Engineer: The target is a PadR family transcriptional regulator from Myxococcota, possibly just one domain of it, and the binder is a nanobody.

Target: MQDDLHKEASAWRSQLRKGTLELAVLLLLRRGRRYGLEIVDVLNEAGLGISEGSIYPLLSRLKAEKKVTTEWVQAEAGHAHKYYELTDHGRQTCSLLLEAWRDYVAAFDRLAGKKG

Starting nanobody: QVQLVESGGGSVQAGGSLRLSCAASGQTSILIVMGWFRQAPGKEREGVAALDTDEGKAYYADSVKGRFTVSLDNAKNTVYLQMNSLKPEDTALYYCAAISRGSFSLGDHGYFDYWGQGTQVTVSA

Structure prediction before any mutation:
């Protein structure tokens, strides 16, 4: 019984992360361009739990949807990173998704008995 | 989930040319960088050339600049290494390699997750 409840909570958190990952990435990129491993590090430090295997398919899709552009930047000694930067479309998407997210959270807070 | 198969290796006299091919199959859309490494007996794998699969920017080791050219045919998911002015020190087992991440270094084969079985290049004096 208790182990089943922990499994349900874990599954729910996984679904929530999947459903909100795009907004999280767009919010980070709104603060400045970043490369994929930086995004993974920042999101994990924020407690959002994401793997390298999850971030790169998303970034590829965001580029295909013209929400980001890319640039390879090469440092001395041959290291190179592909940076992602929001387009105007990406910024507009981020603003709309963030507004929708805030409205959704407020509605849930009202249901839970909080003063929204 | 990604397989890489090299071809085009062989024996050639110094000054000659060879063209290596690496065909990618499987979930190739996740590949961000493809390239070539080589390993001579008793030595560490070293990076030779790489390119990004989206914009085609190429990177080369200093030892091969001006002699080797990496290119990509996206329609065939195939990367090529044109090797000109070959020298005996180019003798090695050549590996195709790829990554699904947007970070790499030719100086660190540990960045690359997908590897072919290798094709031998032998350059005689």
């Amino acid at each position: 019984m208790q182990d089943d409840l922990h499994k349900e909570a874990s599954a729910w958190r996984s679904q929530l992360r999947k459903g909100t990952l795009e907004l999280a990435v767009l919010l980070l990129l709104r603060r400045g361009r970043r490369y994929g491993l930086e995004i993974v590090d920042v999101l994990n430090e924020a407690g959002l739990g994401i793997s390298e295997g999850s971030i790169y398919p998303l970034l590829s899709r965001l580029k295909a949807e013209k929400k980001v552009t890319t640039e390879w930047v090469q440092a001395e000694a041959g290291h190179a990173h592909k940076y992602y930067e929001l387009t105007d479309h990406g910024r507009q998407t981020c603003s709309l998704l963030l507004e929708a997210w805030r409205d959704y959270v407020a509605a849930f807070d009202r249901l839970a008995g909080k003063k929204g | 989930q990604v397989q890489l198969v090299e071809s085009g290796g062989g024996s050639v006299q110094a000054g000659g040319s060879l063209r290596l091919s690496c065909a990618a199959s499987g979930q190739t859309s996740i590949l961000i960088v493809m390239g070539w490494f080589r390993q001579a007996p008793g030595k560490e794998r070293e990076g030779v050339a790489a390119l990004d699969t989206d914009e085609g920017k190429a990177y080369y080791a200093d030892s091969v600049k001006g002699r080797f050219t990496v290119s990509l045919d996206n329609a065939k998911n195939t990367v090529y290494l044109q090797m000109n002015s070959l020298k005996p020190e180019d003798t090695a087992l050549y590996y195709c390699a790829a990554i699904s991440r947007g970070s790499f270094s030719l100086g660190d084969h540990g960045y690359f997750d997908y590897w072919g079985q290798g094709t031998q290049v032998t350059v005689s004096a």

Where is the site?

Analyst: It spans the target's helix residues L37, E52, Y56 and K63, loop residue Y35, and strand residues including T70, W72, Q74, G78 to K82, and Y84. All structures and outcomes here are computed predictions, not measurements. Numbering is sequential along each chain, rather than by an antibody scheme. Mutations are always in the binder, each set made on the best design so far.

Engineer: How does D54I+Y59D+F104L compare with the start?

Analyst: It probably underperforms it. Originally, D54 in CDR2 forms salt bridges with target K63 and K82, Y59 rests against target Q74 and A80, and F104 in CDR3 lies against target W72 and A80. The variant has no reliable pose. Losing a charge and two aromatic rings could explain that, but their effects can't be separated.

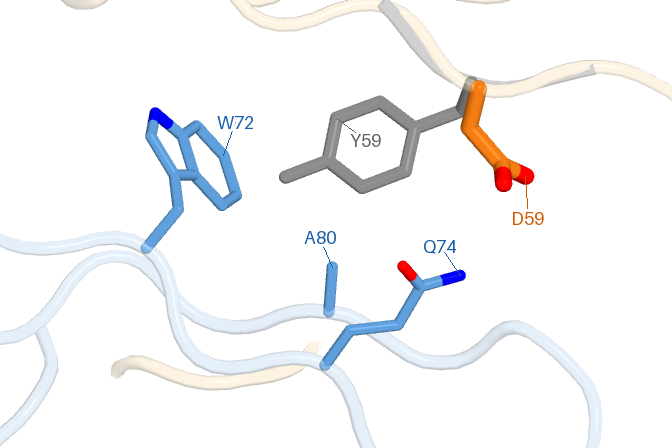
Y59D overlaid on the earlier pose near target W72, Q74 and A80, with the old side chain gray, the new one orange and target residues blue. Each close-up shows one of several predicted models, with close polar atoms joined by dashes; the text counts only contacts that most of the models share.

Engineer: Can S100T+G102M+L106R, all in CDR3, out-bind the start?

Analyst: No, it is predicted to fall far short, and can't be placed with confidence. Binder S100 and L106 only graze the target, whereas G102 hydrogen-bonds through its backbone to target Y56 and K82. Methionine may crowd that close approach.

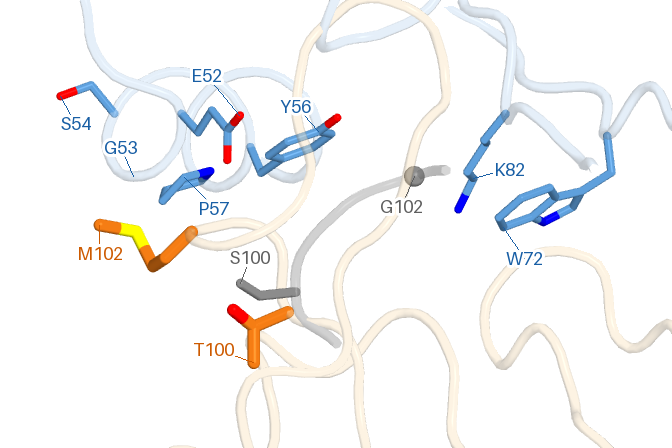
G102M and S100T overlaid on the earlier pose near target E52, Y56, W72 and K82.

Engineer: Is S100T+G102I an upgrade?

Analyst: No, it's a large predicted downgrade, again with an uncertain pose. Branched isoleucine may fit poorly where the glycine backbone meets target Y56 and K82, though both designs also contain S100T.

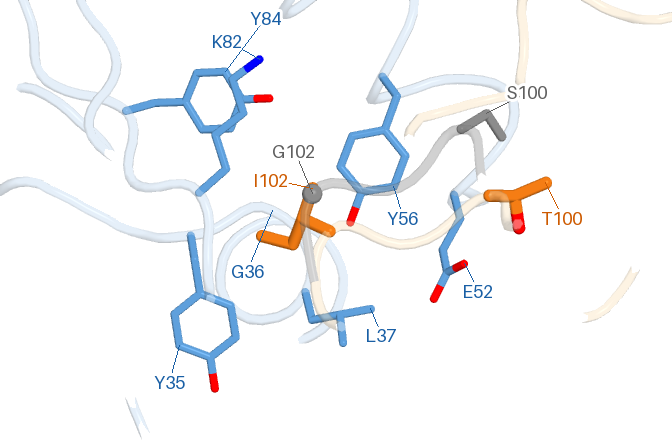
G102I and S100T near target L37, Y56, K82 and Y84.

Engineer: Does V33S disrupt association?

Analyst: Yes, predicted association is badly disrupted, leaving no dependable pose. V33 in CDR1 sits against target W72, and a small polar serine probably can't replace its hydrophobic contact with the ring. We keep the start.

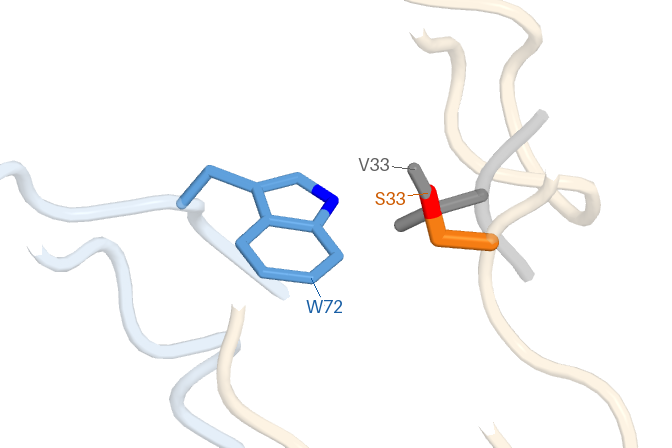
V33S beside target W72.

Engineer: How does K57F compare?

Analyst: It probably outperforms the start, and becomes the best design so far. This CDR2 position only brushes target W72 with either side chain, so the contacts don't explain the gain. Removing a positive charge near a lysine-bearing surface might help.

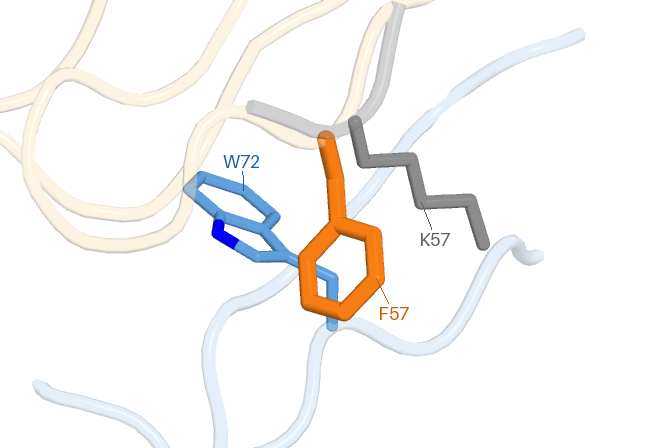
K57F beside target W72.

Engineer: Can Y59L+R101V out-bind the K57F design?

Analyst: Yes, the prediction says it can, so both are carried forward. In CDR3, V101 gives up arginine's salt bridge to target E52 but still nestles against target L37, E52 and Y56. L59 makes only glancing contact, while binder F57 now settles against target W72 and A80. Better hydrophobic packing may outweigh the lost bridge, though neither mutation can be credited alone.

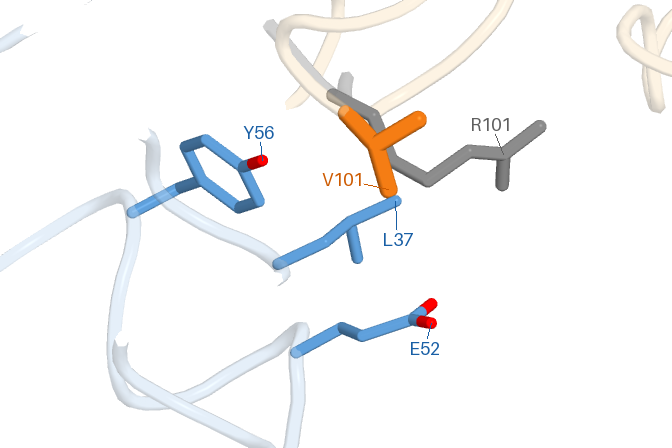
R101V among target L37, E52 and Y56.

Engineer: Is F57G+L59Y+V101R an upgrade?

Analyst: No, it's a large downgrade in the prediction. R101 regains the bridge to target E52 and Y59 meets target Q74, but glycine loses F57's contacts with target W72 and A80. The restored bridge apparently can't make up for the other changes.

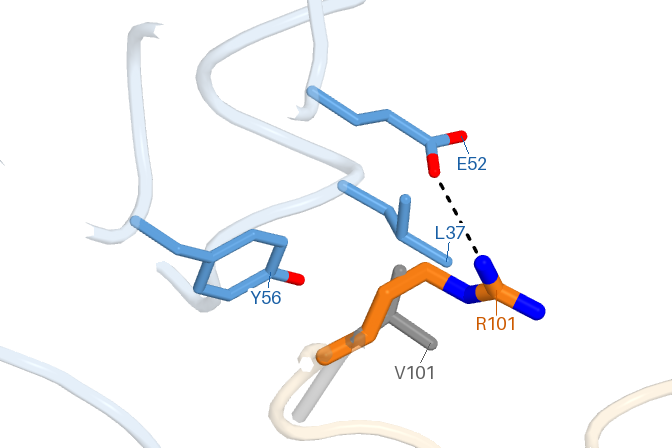
V101R among target L37, E52 and Y56.

Engineer: Does I99T+G102A+D113G, in CDR3, disrupt association?

Analyst: No, predicted association is promoted, and this becomes the best design so far. A102 keeps the backbone hydrogen bonds and adds close contact with target Y56, W72 and K82. Binder E55 also gains a salt bridge to that lysine. Positions 99 and 113 make no lasting target contact before or after, so a methyl filling a small space is the likeliest explanation, though it isn't isolated.

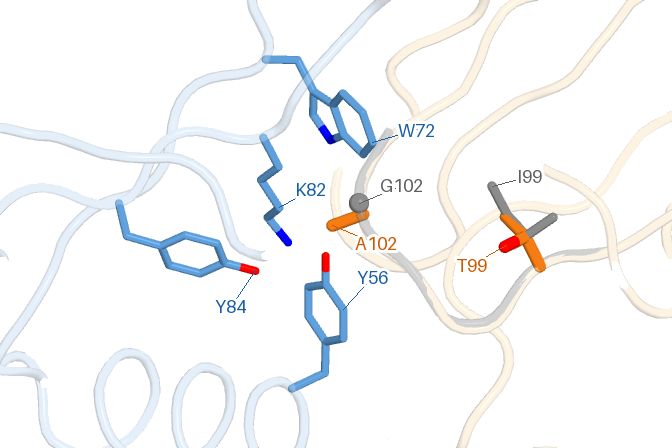
G102A and I99T, with target Y56, W72, K82 and Y84.

Engineer: How does V101L+A102M compare with that design?

Analyst: It probably underperforms it by a wide margin. L101 retains target E52 but loses L37 and Y56. M102 reaches target G36 and Y84, yet loses contact with W72 and the hydrogen bond to Y56. Binder E55 loses its bridge to target K82, while binder L59 and L106 gain contacts around target G78. The extra bulk seems to shift the nanobody.

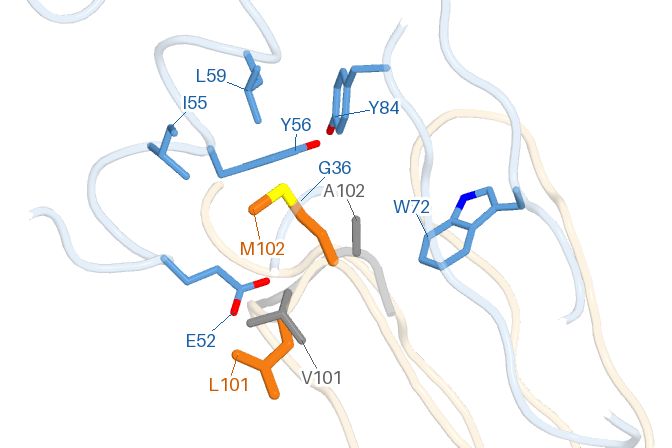
A102M and V101L near target G36, E52, Y56, W72 and Y84.

Engineer: Can Y111Q out-bind the best design so far?

Analyst: No, it is expected to fall short. Y111 in CDR3 both touches and hydrogen-bonds to target H79. Glutamine keeps the contact without the bond, and binder S105 loses its hydrogen bond to the target's G78 backbone. The rigid tyrosine probably presents its polar group to the histidine better.

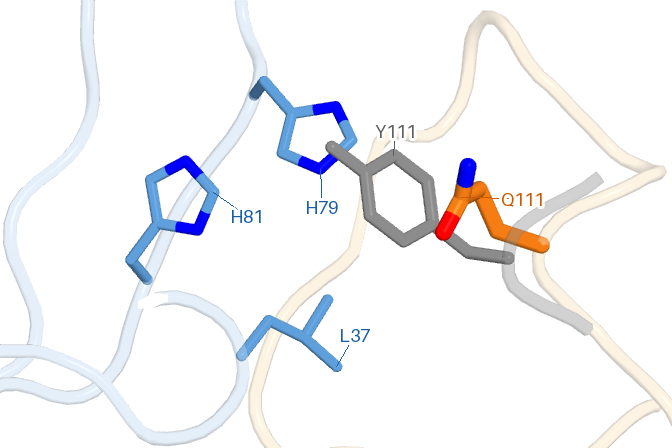
Y111Q near target L37, H79 and H81.

Engineer: Is S100L an upgrade?

Analyst: No, it's a predicted sideways move, so S100 stays. Serine skims target Y56, whereas leucine leans on target E52. The bond from binder S105 to target G78 disappears too, so either the changes offset each other or neither matters much.

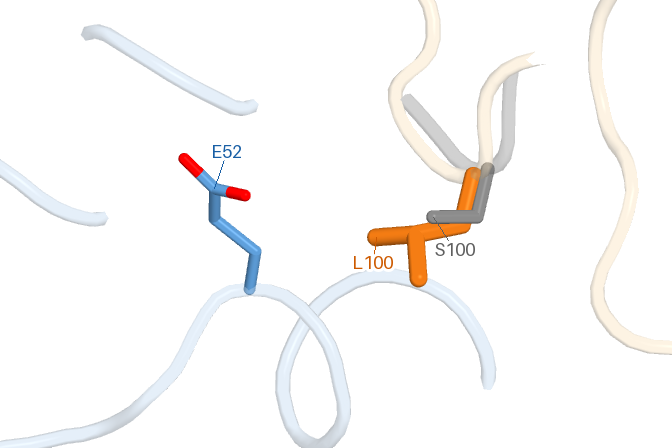
S100L beside target E52.

Engineer: Does L59I disrupt association?

Analyst: No, predicted association is essentially unaffected. Both isomers rest against target Q74, suggesting that the position of the branch matters little here. We keep leucine.

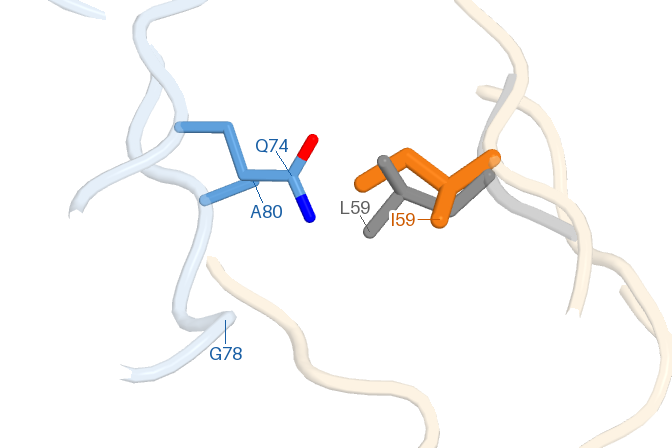
L59I near target Q74, G78 and A80.

Engineer: How does A102I+S103V compare?

Analyst: It probably underperforms the best design so far by a lot, and yields no trustworthy pose. Isoleucine may overfill alanine's space among target Y56, W72 and K82. Valine also lacks the hydroxyl that lets S103 hydrogen-bond to target H81, so either could be responsible.

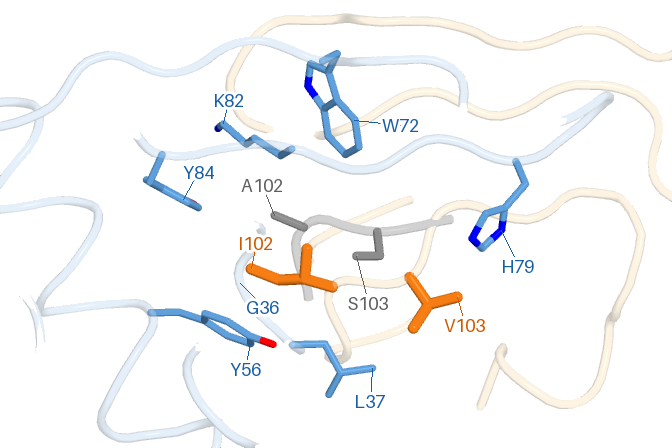
A102I and S103V near target Y56, W72, H79 and K82.

Engineer: Can F57G+L59Y out-bind the best design so far?

Analyst: No, the prediction has it falling short. Glycine again loses the contacts with target W72 and A80, while position 59 moves from target Q74 to W72. A salt bridge to target K82 also passes from binder D54 to binder D52. Tyrosine seems unable to stand in for the missing phenylalanine.

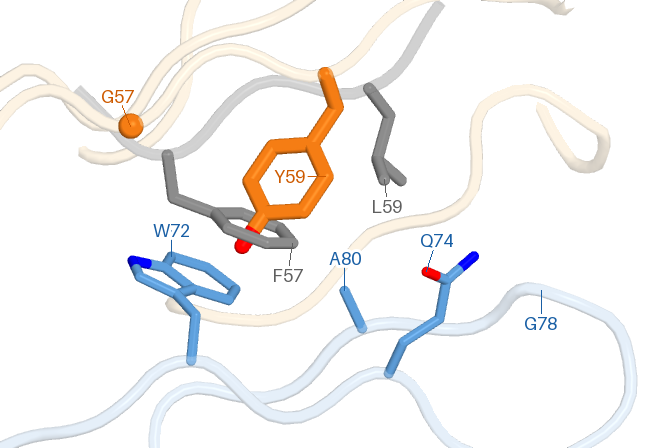
L59Y and F57G near target W72, Q74, G78 and A80.

Engineer: Is E55I+S105N+D108S an upgrade?

Analyst: No, it's a predicted downgrade. Binder E55 bridges to target K63 and K82 and hydrogen-bonds to T70, whereas isoleucine merely grazes target W72. N105 stays against target H79 without the bond to G78, and S108 loses a faint contact with H79. Binder D54, A102 and Y111 also lose contacts, despite gains by L59 and L106. Removing the acid is a plausible cause, but it isn't tested alone.

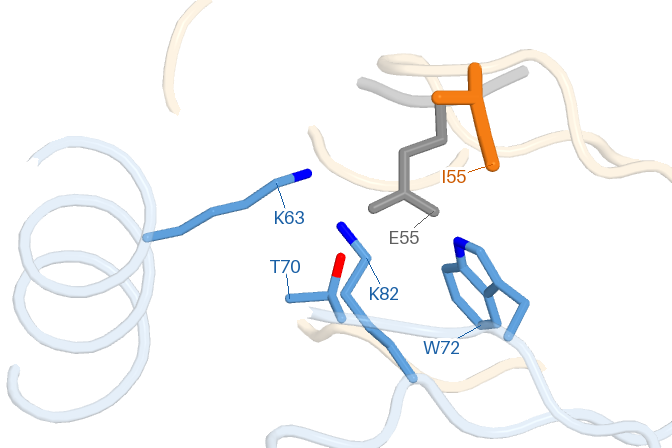
E55I near target K63, T70, W72 and K82.

Engineer: Does D52N+F104D+Y111S disrupt association?

Analyst: Yes, severely in the prediction, with no credible pose remaining. Binder D52 hydrogen-bonds to target W72, F104 covers target W72 and A80 while pairing with the A80 backbone, and Y111 holds target H79. Putting a charge on that nonpolar patch looks costly, although all three changes could contribute.

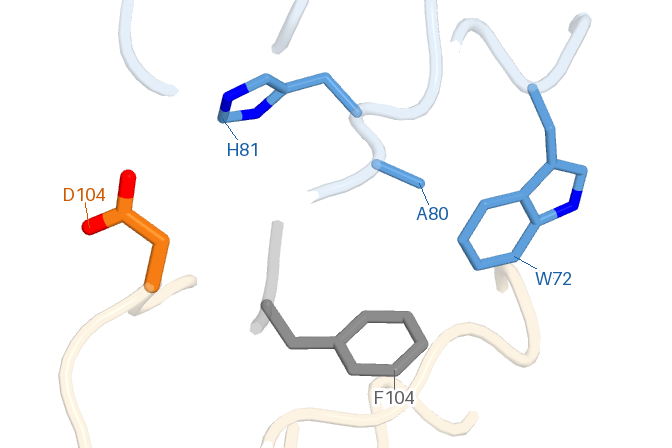
F104D near target W72, A80 and H81.

Engineer: How does D52L compare?

Analyst: It probably underperforms the best design so far by a long way, and its placement is uncertain. The aspartate in CDR2 both touches and hydrogen-bonds to target W72. Leucine can't accept that bond, which suggests that hydrophobicity alone doesn't satisfy this tryptophan.

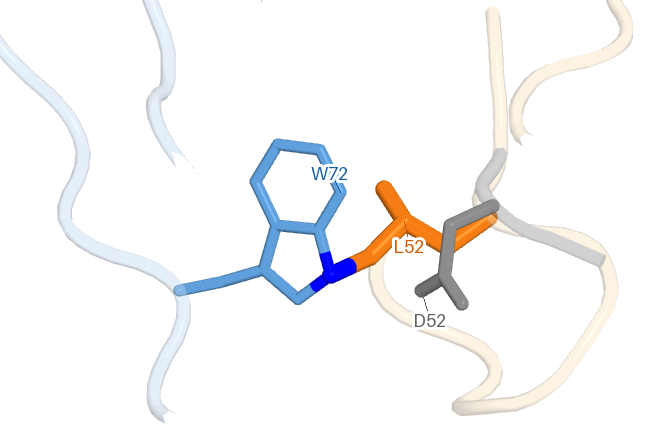
D52L beside target W72.

Engineer: Can S100F out-bind the best design so far?

Analyst: No, it is predicted to tie, so serine stays. Phenylalanine trades a faint touch on target Y56 for contact with target E52 and G53, and binder S105 again loses its bond to target G78. As with leucine, there seems to be room for bulk but no net benefit.

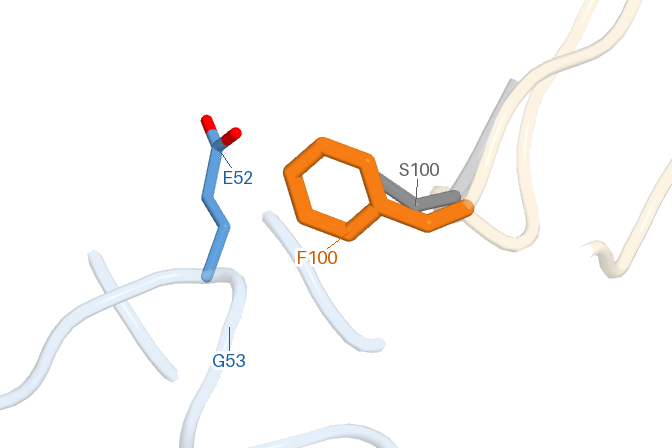
S100F beside target E52 and G53.

Engineer: Which design is best overall?

Analyst: The one carrying K57F+Y59L+I99T+R101V+G102A+D113G. It is predicted to bind far better than the start, with a confidently modelled interface.

Final nanobody: QVQLVESGGGSVQAGGSLRLSCAASGQTSILIVMGWFRQAPGKEREGVAALDTDEGFALYADSVKGRFTVSLDNAKNTVYLQMNSLKPEDTALYYCAATSVASFSLGDHGYFGYWGQGTQVTVSA

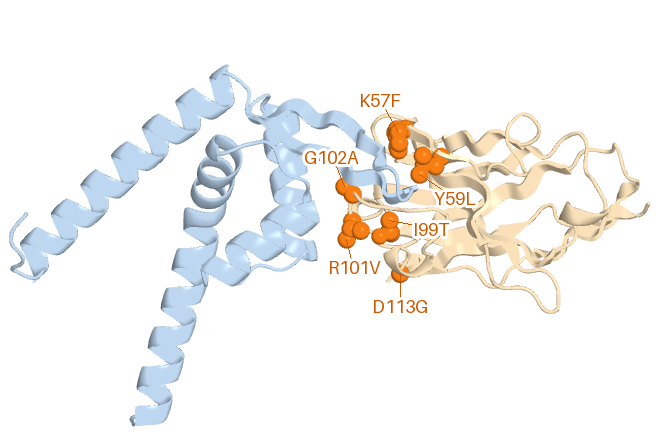
The final complex, with the target pale blue, the binder pale orange and side chains that differ from the start as orange spheres.

Engineer: What does this target want from a binder?

Analyst: The predictions favor surrounding target W72 with hydrophobic side chains, here binder V33, F57 and F104, plus a hydrogen-bond acceptor, binder D52. They favor acids at binder 54 and 55, facing target K63 and K82, and polar partners for the histidines: binder Y111 for target H79, and binder S103 for target H81. In CDR3, compact valine at 101 and alanine at 102 fit against target Y56, while the backbone at 102 and 104 pairs with the target's strand. Binder 59 accepts leucine or isoleucine, and 100 tolerates large hydrophobic residues.

The clearest things to avoid, from single mutations, are serine at binder 33, leucine at 52 and glutamine at 111. Combined mutations also argue against glycine at 57, losing the acids or F104, and anything as bulky as methionine or isoleucine at 102.